Designing a minibinder against a DUF6630 family protein

The site on this DUF6630 family protein from Paenibacillus mixes exposed aromatic and leucine side chains with many acidic and polar groups. A binder has to cover the oily surfaces without stripping water from charges it cannot pair. Ours has 64 residues, with an N-terminal loop and two helices.

Target sequence: MSDEVFVELIFEDKNDVDAILNDRKNSRHESILEYGLSRQKFLYLDYKGEQDQEITSFILDYEFDRNLELASGDELEELDDFEYEFLPDKVMETNRILSQNGYGLFAYPTSGDFYALFISKLENRERLEQVELLHGEHLPPEEKGIQYYHYDEEDMQ

Starting binder sequence: MRFFIDFKDPRLISLRQEMYALRAEFLEKGSFDSEEYQKYADKREEYQQQLFNLFLKAKEEREQ

The predicted pose of the binder on its target:
């Protein structure tokens, strides 16, 4: 898959896509990471629970900007109250809710001590997950590319 | 450390707490067309800009 097609899967605005593709200062990975934050496409979170309202706020903003309804007020309140030790557990619970409407919260690899999250349609999942964005031999597979933390009913038993 | 963002930055924490308080007021009103939503959204933009500034600082420090 070409860089242009991949960037287009993440960024909907052609101007953002063009800016990323024309960025000569950064690697493609870093350009996407930087523009994702600056254009509010990515939510950056520390792994600790001190940012406990950002995921639901990010969903609300996404819904407002696109005139969508992805989660009810009760579901958002449930997410704000969801206790976790590892951020992927909260992302997984978020995906239980978003998947009901064909959306998901995805993790973009950062090579840093934080998470970069974005919302996309689940129909894009397979194509998003195909690209290896970071290539270190010592990196776990989950740190090399986009991750979708799927809700698994067996883990709830 | 590759990217180490200073999530303990005092201005970032202050902006986050202000944003959360404004969000609580917005959610009590229940309308995206409200003045309360706009106050929340403006503060969220300030918070996001500060986070971006801290990201850029972390990036510079990694390159040194």
């Amino acid at each position: 898959m070409s860089d242009e097609v991949f960037v287009e899967l993440i960024f909907e605005d052609k101007n953002d896509v063009d800016a990323i593709l024309n960025d000569r200062k950064n690697s493609r990975h870093e350009s996407i990471l930087e523009y994702g934050l600056s254009r509010q496409k990515f939510l950056y979170l520390d792994y600790k629970g001190e940012q406990d309202q950002e995921i639901t706020s990010f969903i609300l903003d996404y819904e407002f900007d696109r005139n969508l309804e992805l989660a009810s007020g009760d579901e958002l309140e449930e997410l704000d109250d969801f206790e976790y030790e590892f951020l992927p557990d909260k992302v997984m619970e978020t995906n239980r809710i978003l998947s009901q409407n064909g959306y998901g919260l995805f993790a973009y690899p950062t090579s840093g001590d934080f998470y970069a999250l974005f919302i996309s349609k689940l129909e894009n999942r397979e194509r998003l997950e195909q690209v290896e964005l970071l290539h270190g031999e010592h990196l776990p597979p989950e740190e090399k590319g986009i991750q979708y933390y799927h809700y698994d009913e067996e883990d709830m038993q | 450390m590759r990217f180490f963002i200073d999530f303990k930055d005092p201005r970032l924490i202050s902006l986050r707490q202000e944003m959360y308080a404004l969000r609580a007021e917005f959610l009590e009103k229940g309308s995206f067309d409200s003045e309360e939503y706009q106050k929340y959204a403006d503060k969220r933009e300030e918070y996001q800009q500060q986070l971006f500034n801290l990201f850029l600082k972390a990036k510079e420090e990694r390159e040194q």

All structures and binding changes here are computed, not measured. Each round mutates the parent, the best design so far, and residues belong to the binder unless assigned to the target.

1. Problem: What is the expected effect of Y20E+L27I+R44E on binding? Solution: It is expected to diminish binding greatly. Tyr20, on the first helix, hydrogen-bonds along the target's Asp52 to Glu54, and Arg44, on the second, forms a salt bridge with target Asp61. The glutamates give up these bonds and put negative charge beside both target aspartates, which probably repel them. Ile27 makes no lasting contact. The starting design remains the parent.

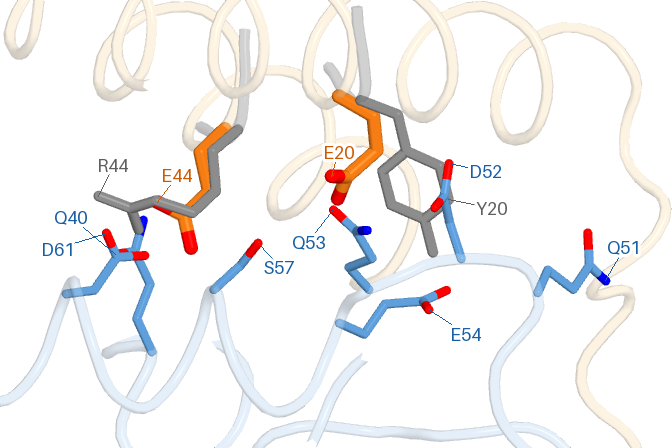
Y20E and R44E near target Asp52, Glu54 and Asp61, with old side chains gray, new ones orange and target residues blue. These views use one predicted model apiece and draw its polar contacts as dashes; some don't hold up in repeat predictions, and the text doesn't count them.

2. Problem: What does L27F+R44M+F55V mean for target engagement? Solution: Much weaker engagement is predicted. On the second helix, Phe55 spans the target's Leu33, Glu34, Leu37, Tyr44 and Phe114, of which the small valine reaches only Tyr44. Met44 trades the salt bridge for contact with target Ser57 and Phe58. These losses seem to outweigh the new fit of Phe27 against target Leu60.

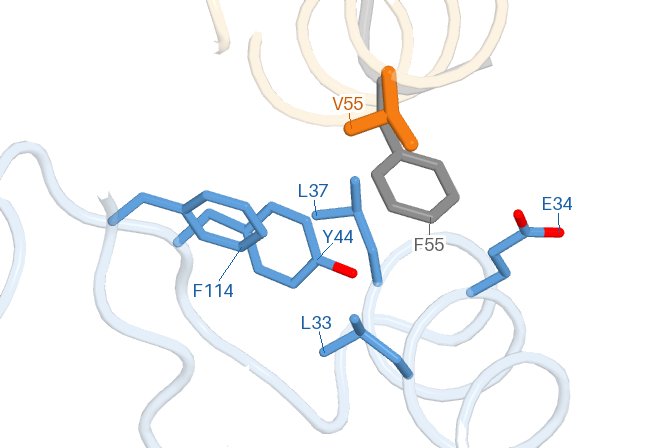
F55V among target Leu33, Glu34, Leu37, Tyr44 and Phe114.

3. Problem: What happens to binding with I5F+R44I+Y47S? Solution: Predicted binding gets far weaker. The model cannot place this variant reliably, so only the parent's contacts offer clues. A ring may crowd the space that loop residue Ile5 fills against target Tyr44 and Phe114. Ile44 cannot form a salt bridge, and serine is probably too short to keep Tyr47's hydrogen bonds to target Gln51 and Glu54.

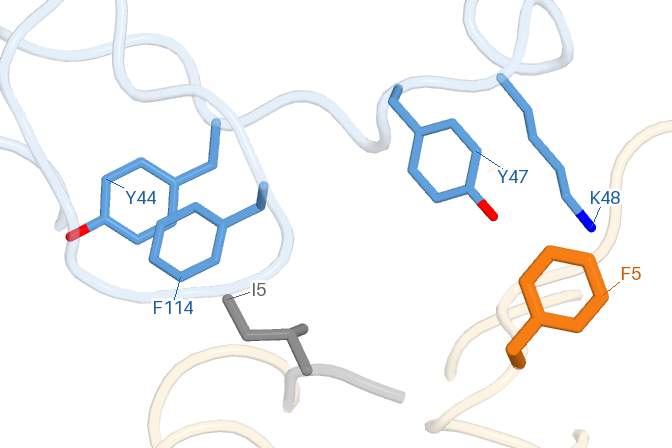
I5F laid onto the parent's pose, near target Tyr44 and Phe114.

4. Problem: How is R23N+F55M+K59H expected to affect binding? Solution: A large loss is expected, and no dependable complex emerges. In the parent, Arg23 on the first helix bonds to target Gln53, Thr56, Ser57 and Asp80, while Lys59 on the second pairs with target Glu34. Shorter, largely neutral replacements may lose these links, and methionine lacks Phe55's flat face. Their separate effects are unknown.

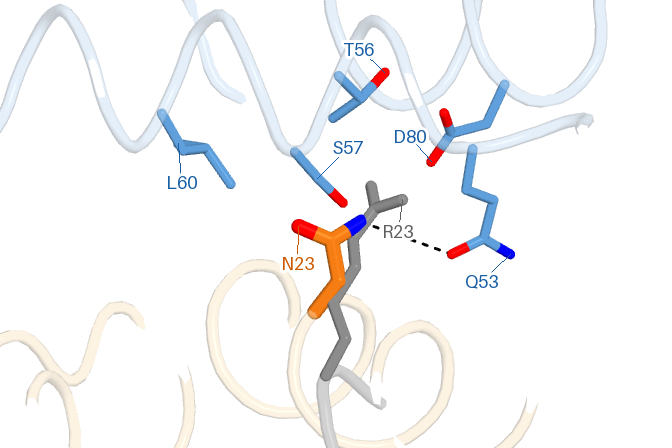
R23N with target Gln53, Thr56, Ser57 and Asp80.

5. Problem: What consequence does F3L+F4H+Q48V have for engagement? Solution: Stronger engagement is predicted. In the loop, Leu3 keeps the contact with target Phe114 and the backbone hydrogen bond to target Asp113, adding another to target Ser111. Phe4 has no regular partner, whereas His4 hydrogen-bonds to target Asp113, a sensible pairing for a polar ring. On the second helix, Val48 rests against target Leu37 and Gln40, which Gln48 only grazes. Any of these could contribute, and all three carry forward into the new parent.

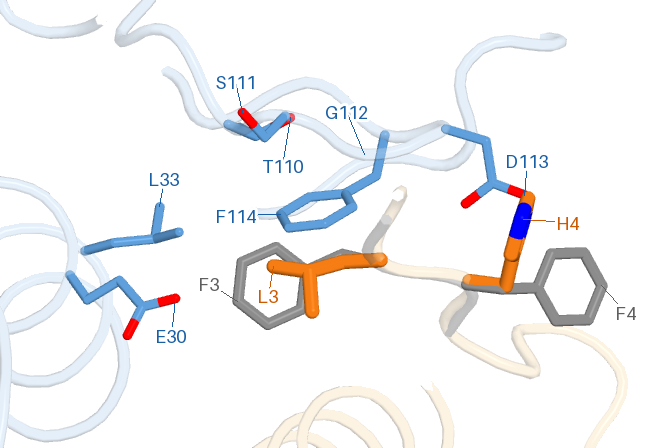
F3L and F4H beside target Ser111, Asp113 and Phe114.

6. Problem: What happens if we go with M1S+L3I+F55L? Solution: Modelled binding is roughly unchanged. Ile3 preserves Leu3's backbone bonds and packing, and Ser1 hardly reaches the target. Leu55 loses target Leu33 and Phe114 but still covers target Glu34 and Tyr44, which apparently suffices in this combination. The parent stays.

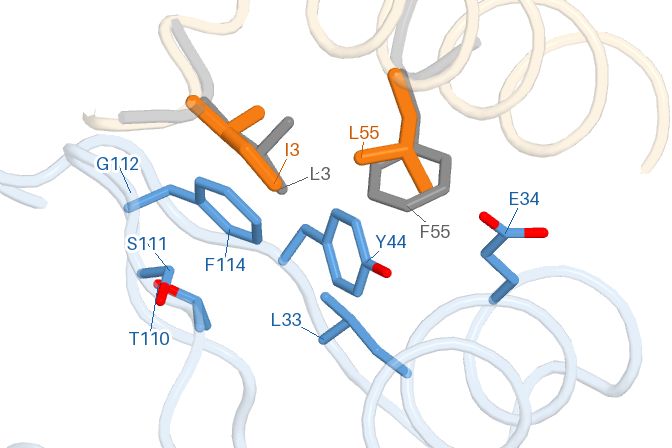
L3I and F55L with target Glu34, Tyr44, Ser111 and Phe114.

7. Problem: What effect should we expect from L3F+H4F+F55L? Solution: Binding is expected to fall sharply. Restoring the loop's phenylalanines removes hydrogen bonds to target Ser111 and Asp113, and both Ile5 and Phe7 come away from target Phe114. Leu55 now touches only target Leu37. Since F55L is tolerated in round 6, the loop mutations are the likelier cause, alone or together with it.

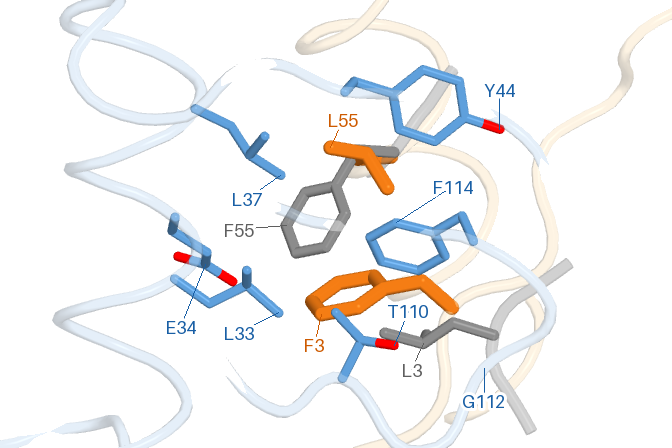
L3F and F55L with target Leu33, Leu37, Tyr44 and Phe114.

8. Problem: How does engagement respond to F7L+V48S+K59A? Solution: It is predicted to be much weaker. Phe7 lies across target Tyr44, Leu45, Asp46 and Phe114, and leucine misses the second and last of these. Polar Ser48 loses target Leu37, while Ala59 gives up a hydrogen bond to target Asn26 and salt bridges to target Glu30 and Glu34. Lost packing and lost charge pairing may both matter.

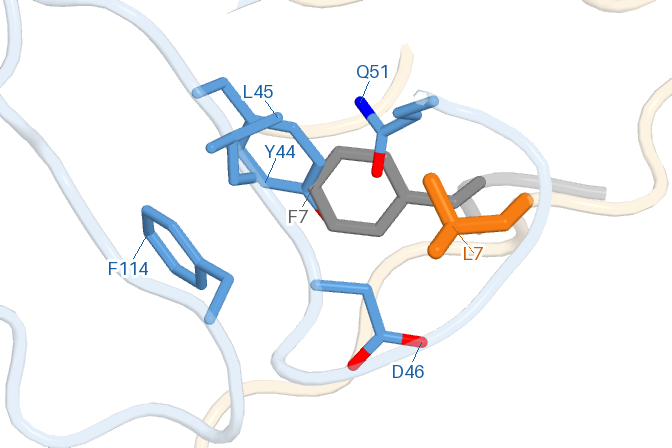
F7L beside target Tyr44, Leu45, Asp46 and Phe114.

9. Problem: What becomes of binding with F7R+R23L+R44K? Solution: It gets far weaker in the model, which finds no trustworthy arrangement. Arg7 would bring charge into the ring's largely hydrophobic seat, and Leu23 cannot make Arg23's hydrogen bonds to target Gln53 and Ser57. Lys44 keeps its positive charge, but whether it reaches target Asp61 is unknown.

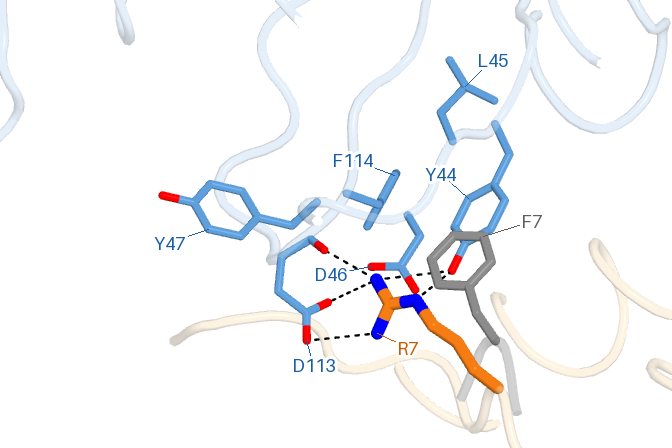
F7R near target Tyr44, Leu45, Asp46 and Phe114.

10. Problem: What is I5R+F52I+L56K expected to do to binding? Solution: It is expected to diminish it severely, leaving the binder's placement uncertain. Arginine probably suits Ile5's spot between target Tyr44 and Phe114 poorly, since burying a charge is costly. On the second helix, Ile52 offers less surface than the ring lying on target Glu34, Leu37 and Ser38. Leu56 has little contact to lose.

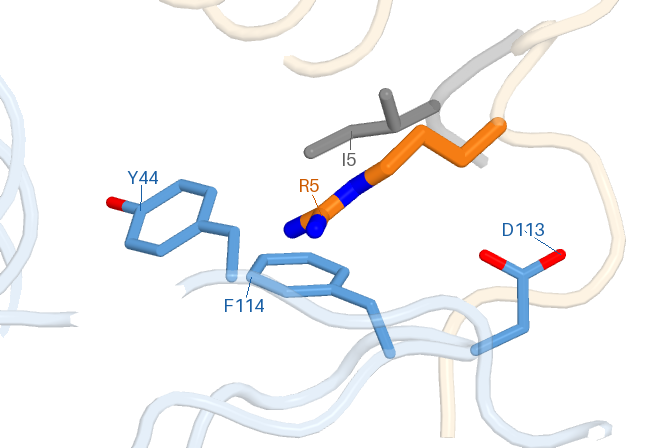
I5R laid onto the parent's pose, near target Tyr44, Asp113 and Phe114.

11. Problem: What follows for engagement from F7L+F32V+Y40L? Solution: Weaker engagement is predicted. Leu7 again falls short of target Phe114. Between the helices, Val32 only brushes target Phe64, which Phe32 lies against, and on the second helix Leu40 loses tyrosine's hydrogen bond to target Asp61. A new salt bridge from Lys8 to target Asp46 apparently cannot make up for the missing rings.

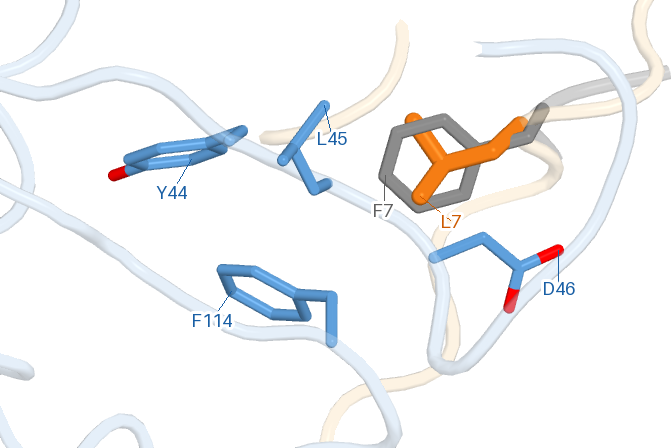
F7L with target Tyr44, Leu45, Asp46 and Phe114.

12. Problem: What happens to binding with R2M+L3Q+F52N? Solution: Predicted binding stays about the same. The binder shifts: positions 2 and 3 let go of the target loop from Ser111 to Phe114, and Asn52 swaps the ring's packing for a hydrogen bond to target Gln40. Meanwhile Arg23 settles against target Thr56, and Leu27 against target Leu76 and Glu77. These gains may compensate, though the contacts do not clearly explain the tie. The parent is kept.

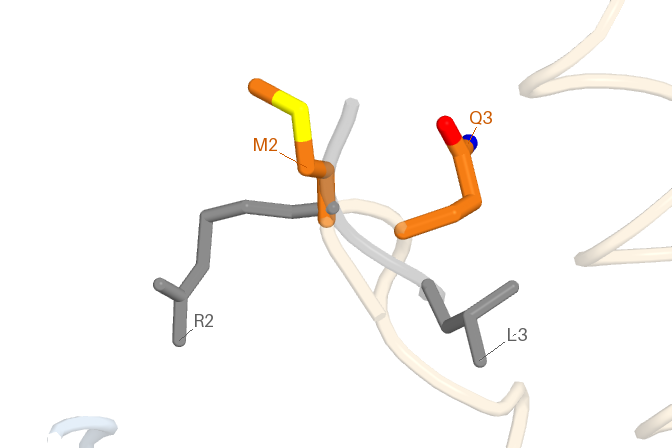
R2M and L3Q, with the parent laid onto the new pose and no target residue near enough to draw.

13. Problem: What is the expected effect of R23D+R44I+L56K? Solution: A steep drop in binding is expected. With no reliable structure, the reasons are tentative. Asp23 replaces a hydrogen-bond donor to target Gln53 and Ser57 with a negative charge facing an acidic protein, and Ile44 removes the salt bridge to target Asp61. Lys56, at the edge, evidently offers no rescue.

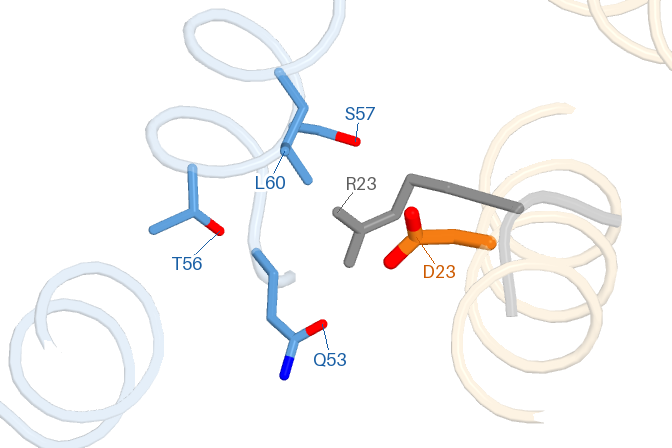
R23D laid onto the parent's pose, near target Gln53, Thr56, Ser57 and Leu60.

14. Problem: What does R2V+Y37F+F52I mean for engagement? Solution: It is predicted to weaken. Val2 touches target Gly112 but lacks arginine's hydrogen bond to its backbone. On the second helix, Phe37 still meets target Phe64 but has no hydroxyl for target Asp65. Ile52 loses target Glu34, and Leu51 leaves target Tyr44. Small losses seem to add up, despite a new salt bridge from Arg16 to target Glu54.

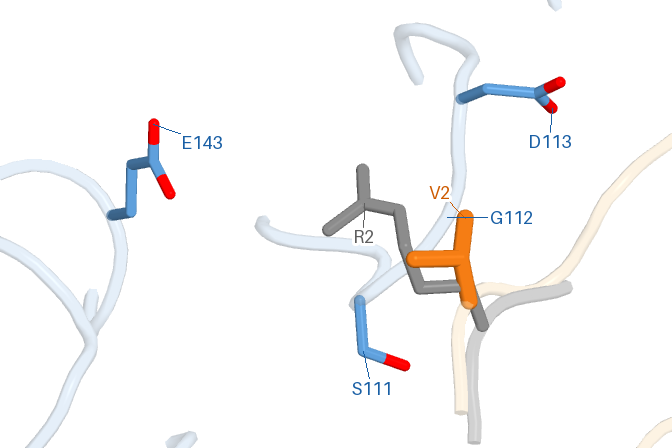
R2V near target Ser111, Gly112, Asp113 and Glu143.

15. Problem: What happens if we choose I5E+F52D+L56I? Solution: Computed binding gets much weaker, and no convincing complex forms. Glu5 would press a carboxylate against target Tyr44 and Phe114, and Asp52 would put another by target Glu34 and Leu37. Charge burial and repulsion are likelier causes than the conservative change at position 56.

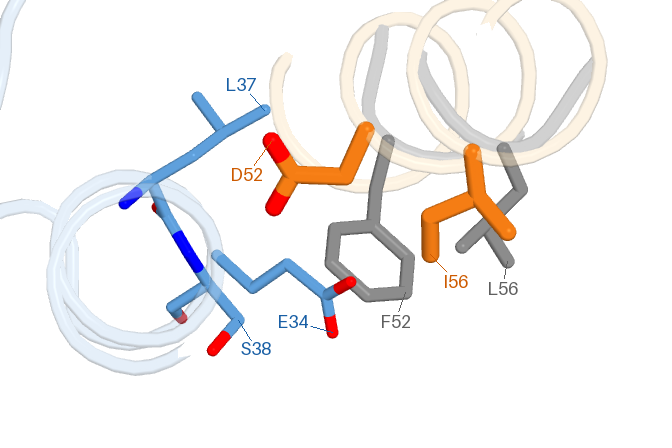
F52D and L56I laid onto the parent's pose, beside target Glu34, Leu37 and Ser38.

16. Problem: How should E45V+F55R+K59L affect binding? Solution: It is expected to diminish binding greatly. The binder docks differently, with Arg55 pairing with target Glu63, away from the hydrophobic patch under Phe55. Val45, on the second helix, loses a hydrogen bond to target Gln40 and lands on target Asp52, while Leu59 replaces none of lysine's bonds. The new salt bridge seems a poor substitute for the old contacts.

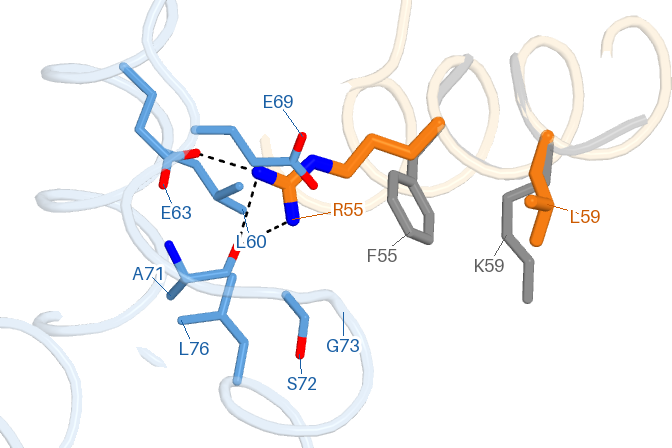
F55R and K59L, with the parent laid onto the new pose, near target Leu60, Glu63 and Ala71.

17. Problem: What consequence does I5T+F7R+R23A have for engagement? Solution: Far weaker engagement is predicted, with no well-defined placement. Thr5 and Arg7 make the loop more polar where it covers target Tyr44 and Phe114, probably undoing that packing. Ala23 loses arginine's hydrogen bonds and offers little surface in return.

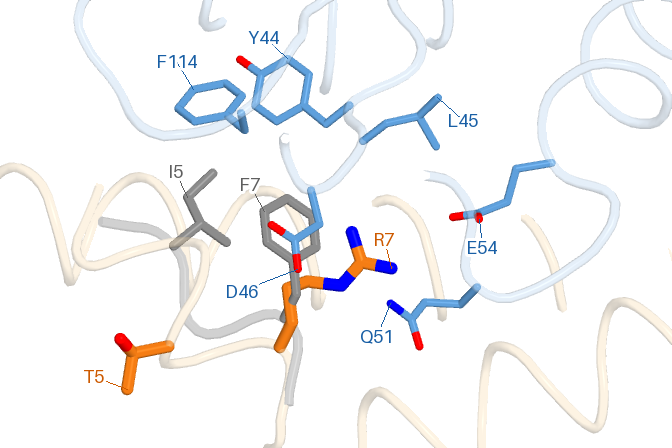
F7R and I5T laid onto the parent's pose, near target Tyr44, Leu45, Asp46 and Phe114.

18. Problem: What happens to binding with Y20M+R23F+E45D? Solution: Predicted binding improves. Met20 keeps tyrosine's packing along target Asp52 to Glu54, and Asp45 retains the hydrogen bond to target Gln40. Phe23 gives up arginine's hydrogen bonds but spreads over target Thr56, Ser57 and Leu60, and Tyr37 gains a bond to target Asp61. Position 23 may therefore need reach and surface more than charge. That fits the poor showing of variants with asparagine, leucine, aspartate or alanine there, although no round isolates it. All three mutations are kept.

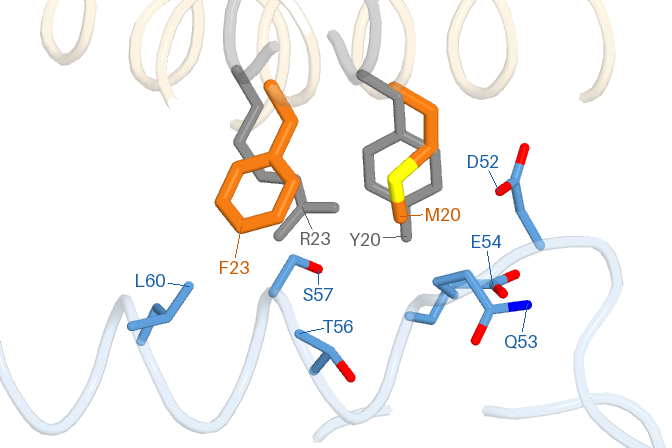
Y20M and R23F with target Asp52, Gln53, Glu54, Thr56, Ser57 and Leu60.

The best design overall carries F3L+F4H+Y20M+R23F+E45D+Q48V. It is predicted to bind far better than the start, through a confidently modelled interface.

Final binder sequence: MRLHIDFKDPRLISLRQEMMALFAEFLEKGSFDSEEYQKYADKRDEYVQQLFNLFLKAKEEREQ

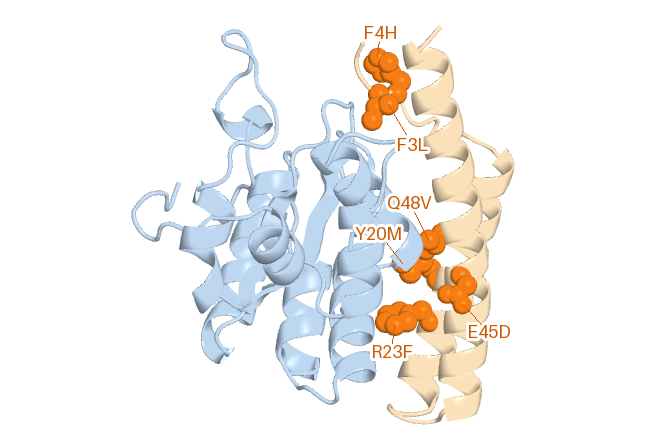
The final complex, with the target pale blue, the binder pale orange and side chains that differ from the start as orange spheres.

What does this target want from a binder? Because the mutations come in groups, each preference is an inference. The predictions favor hydrophobic cover for the target's Leu33, Leu37, Tyr44 and Phe114, supplied by Ile5 and Phe7 in the loop and Val48, Leu51, Phe52 and Phe55 on the second helix. Leucine can serve at 55 when the loop keeps its hydrogen bonds, with leucine or isoleucine at 3 and histidine at 4. They also favor a long uncharged side chain at 20, a broad one at 23, and rings at 32 and 37 against target Phe64.

Around this packing, the predictions favor partners for the target's acids: Arg44 and the hydroxyls of Tyr37 and Tyr40 for target Asp61, and Lys59 for target Glu34. They disfavor charge at 5, 7 or 55, acids at 20, 23, 44 or 52, and shrinking Phe7 to leucine or Phe55 to valine.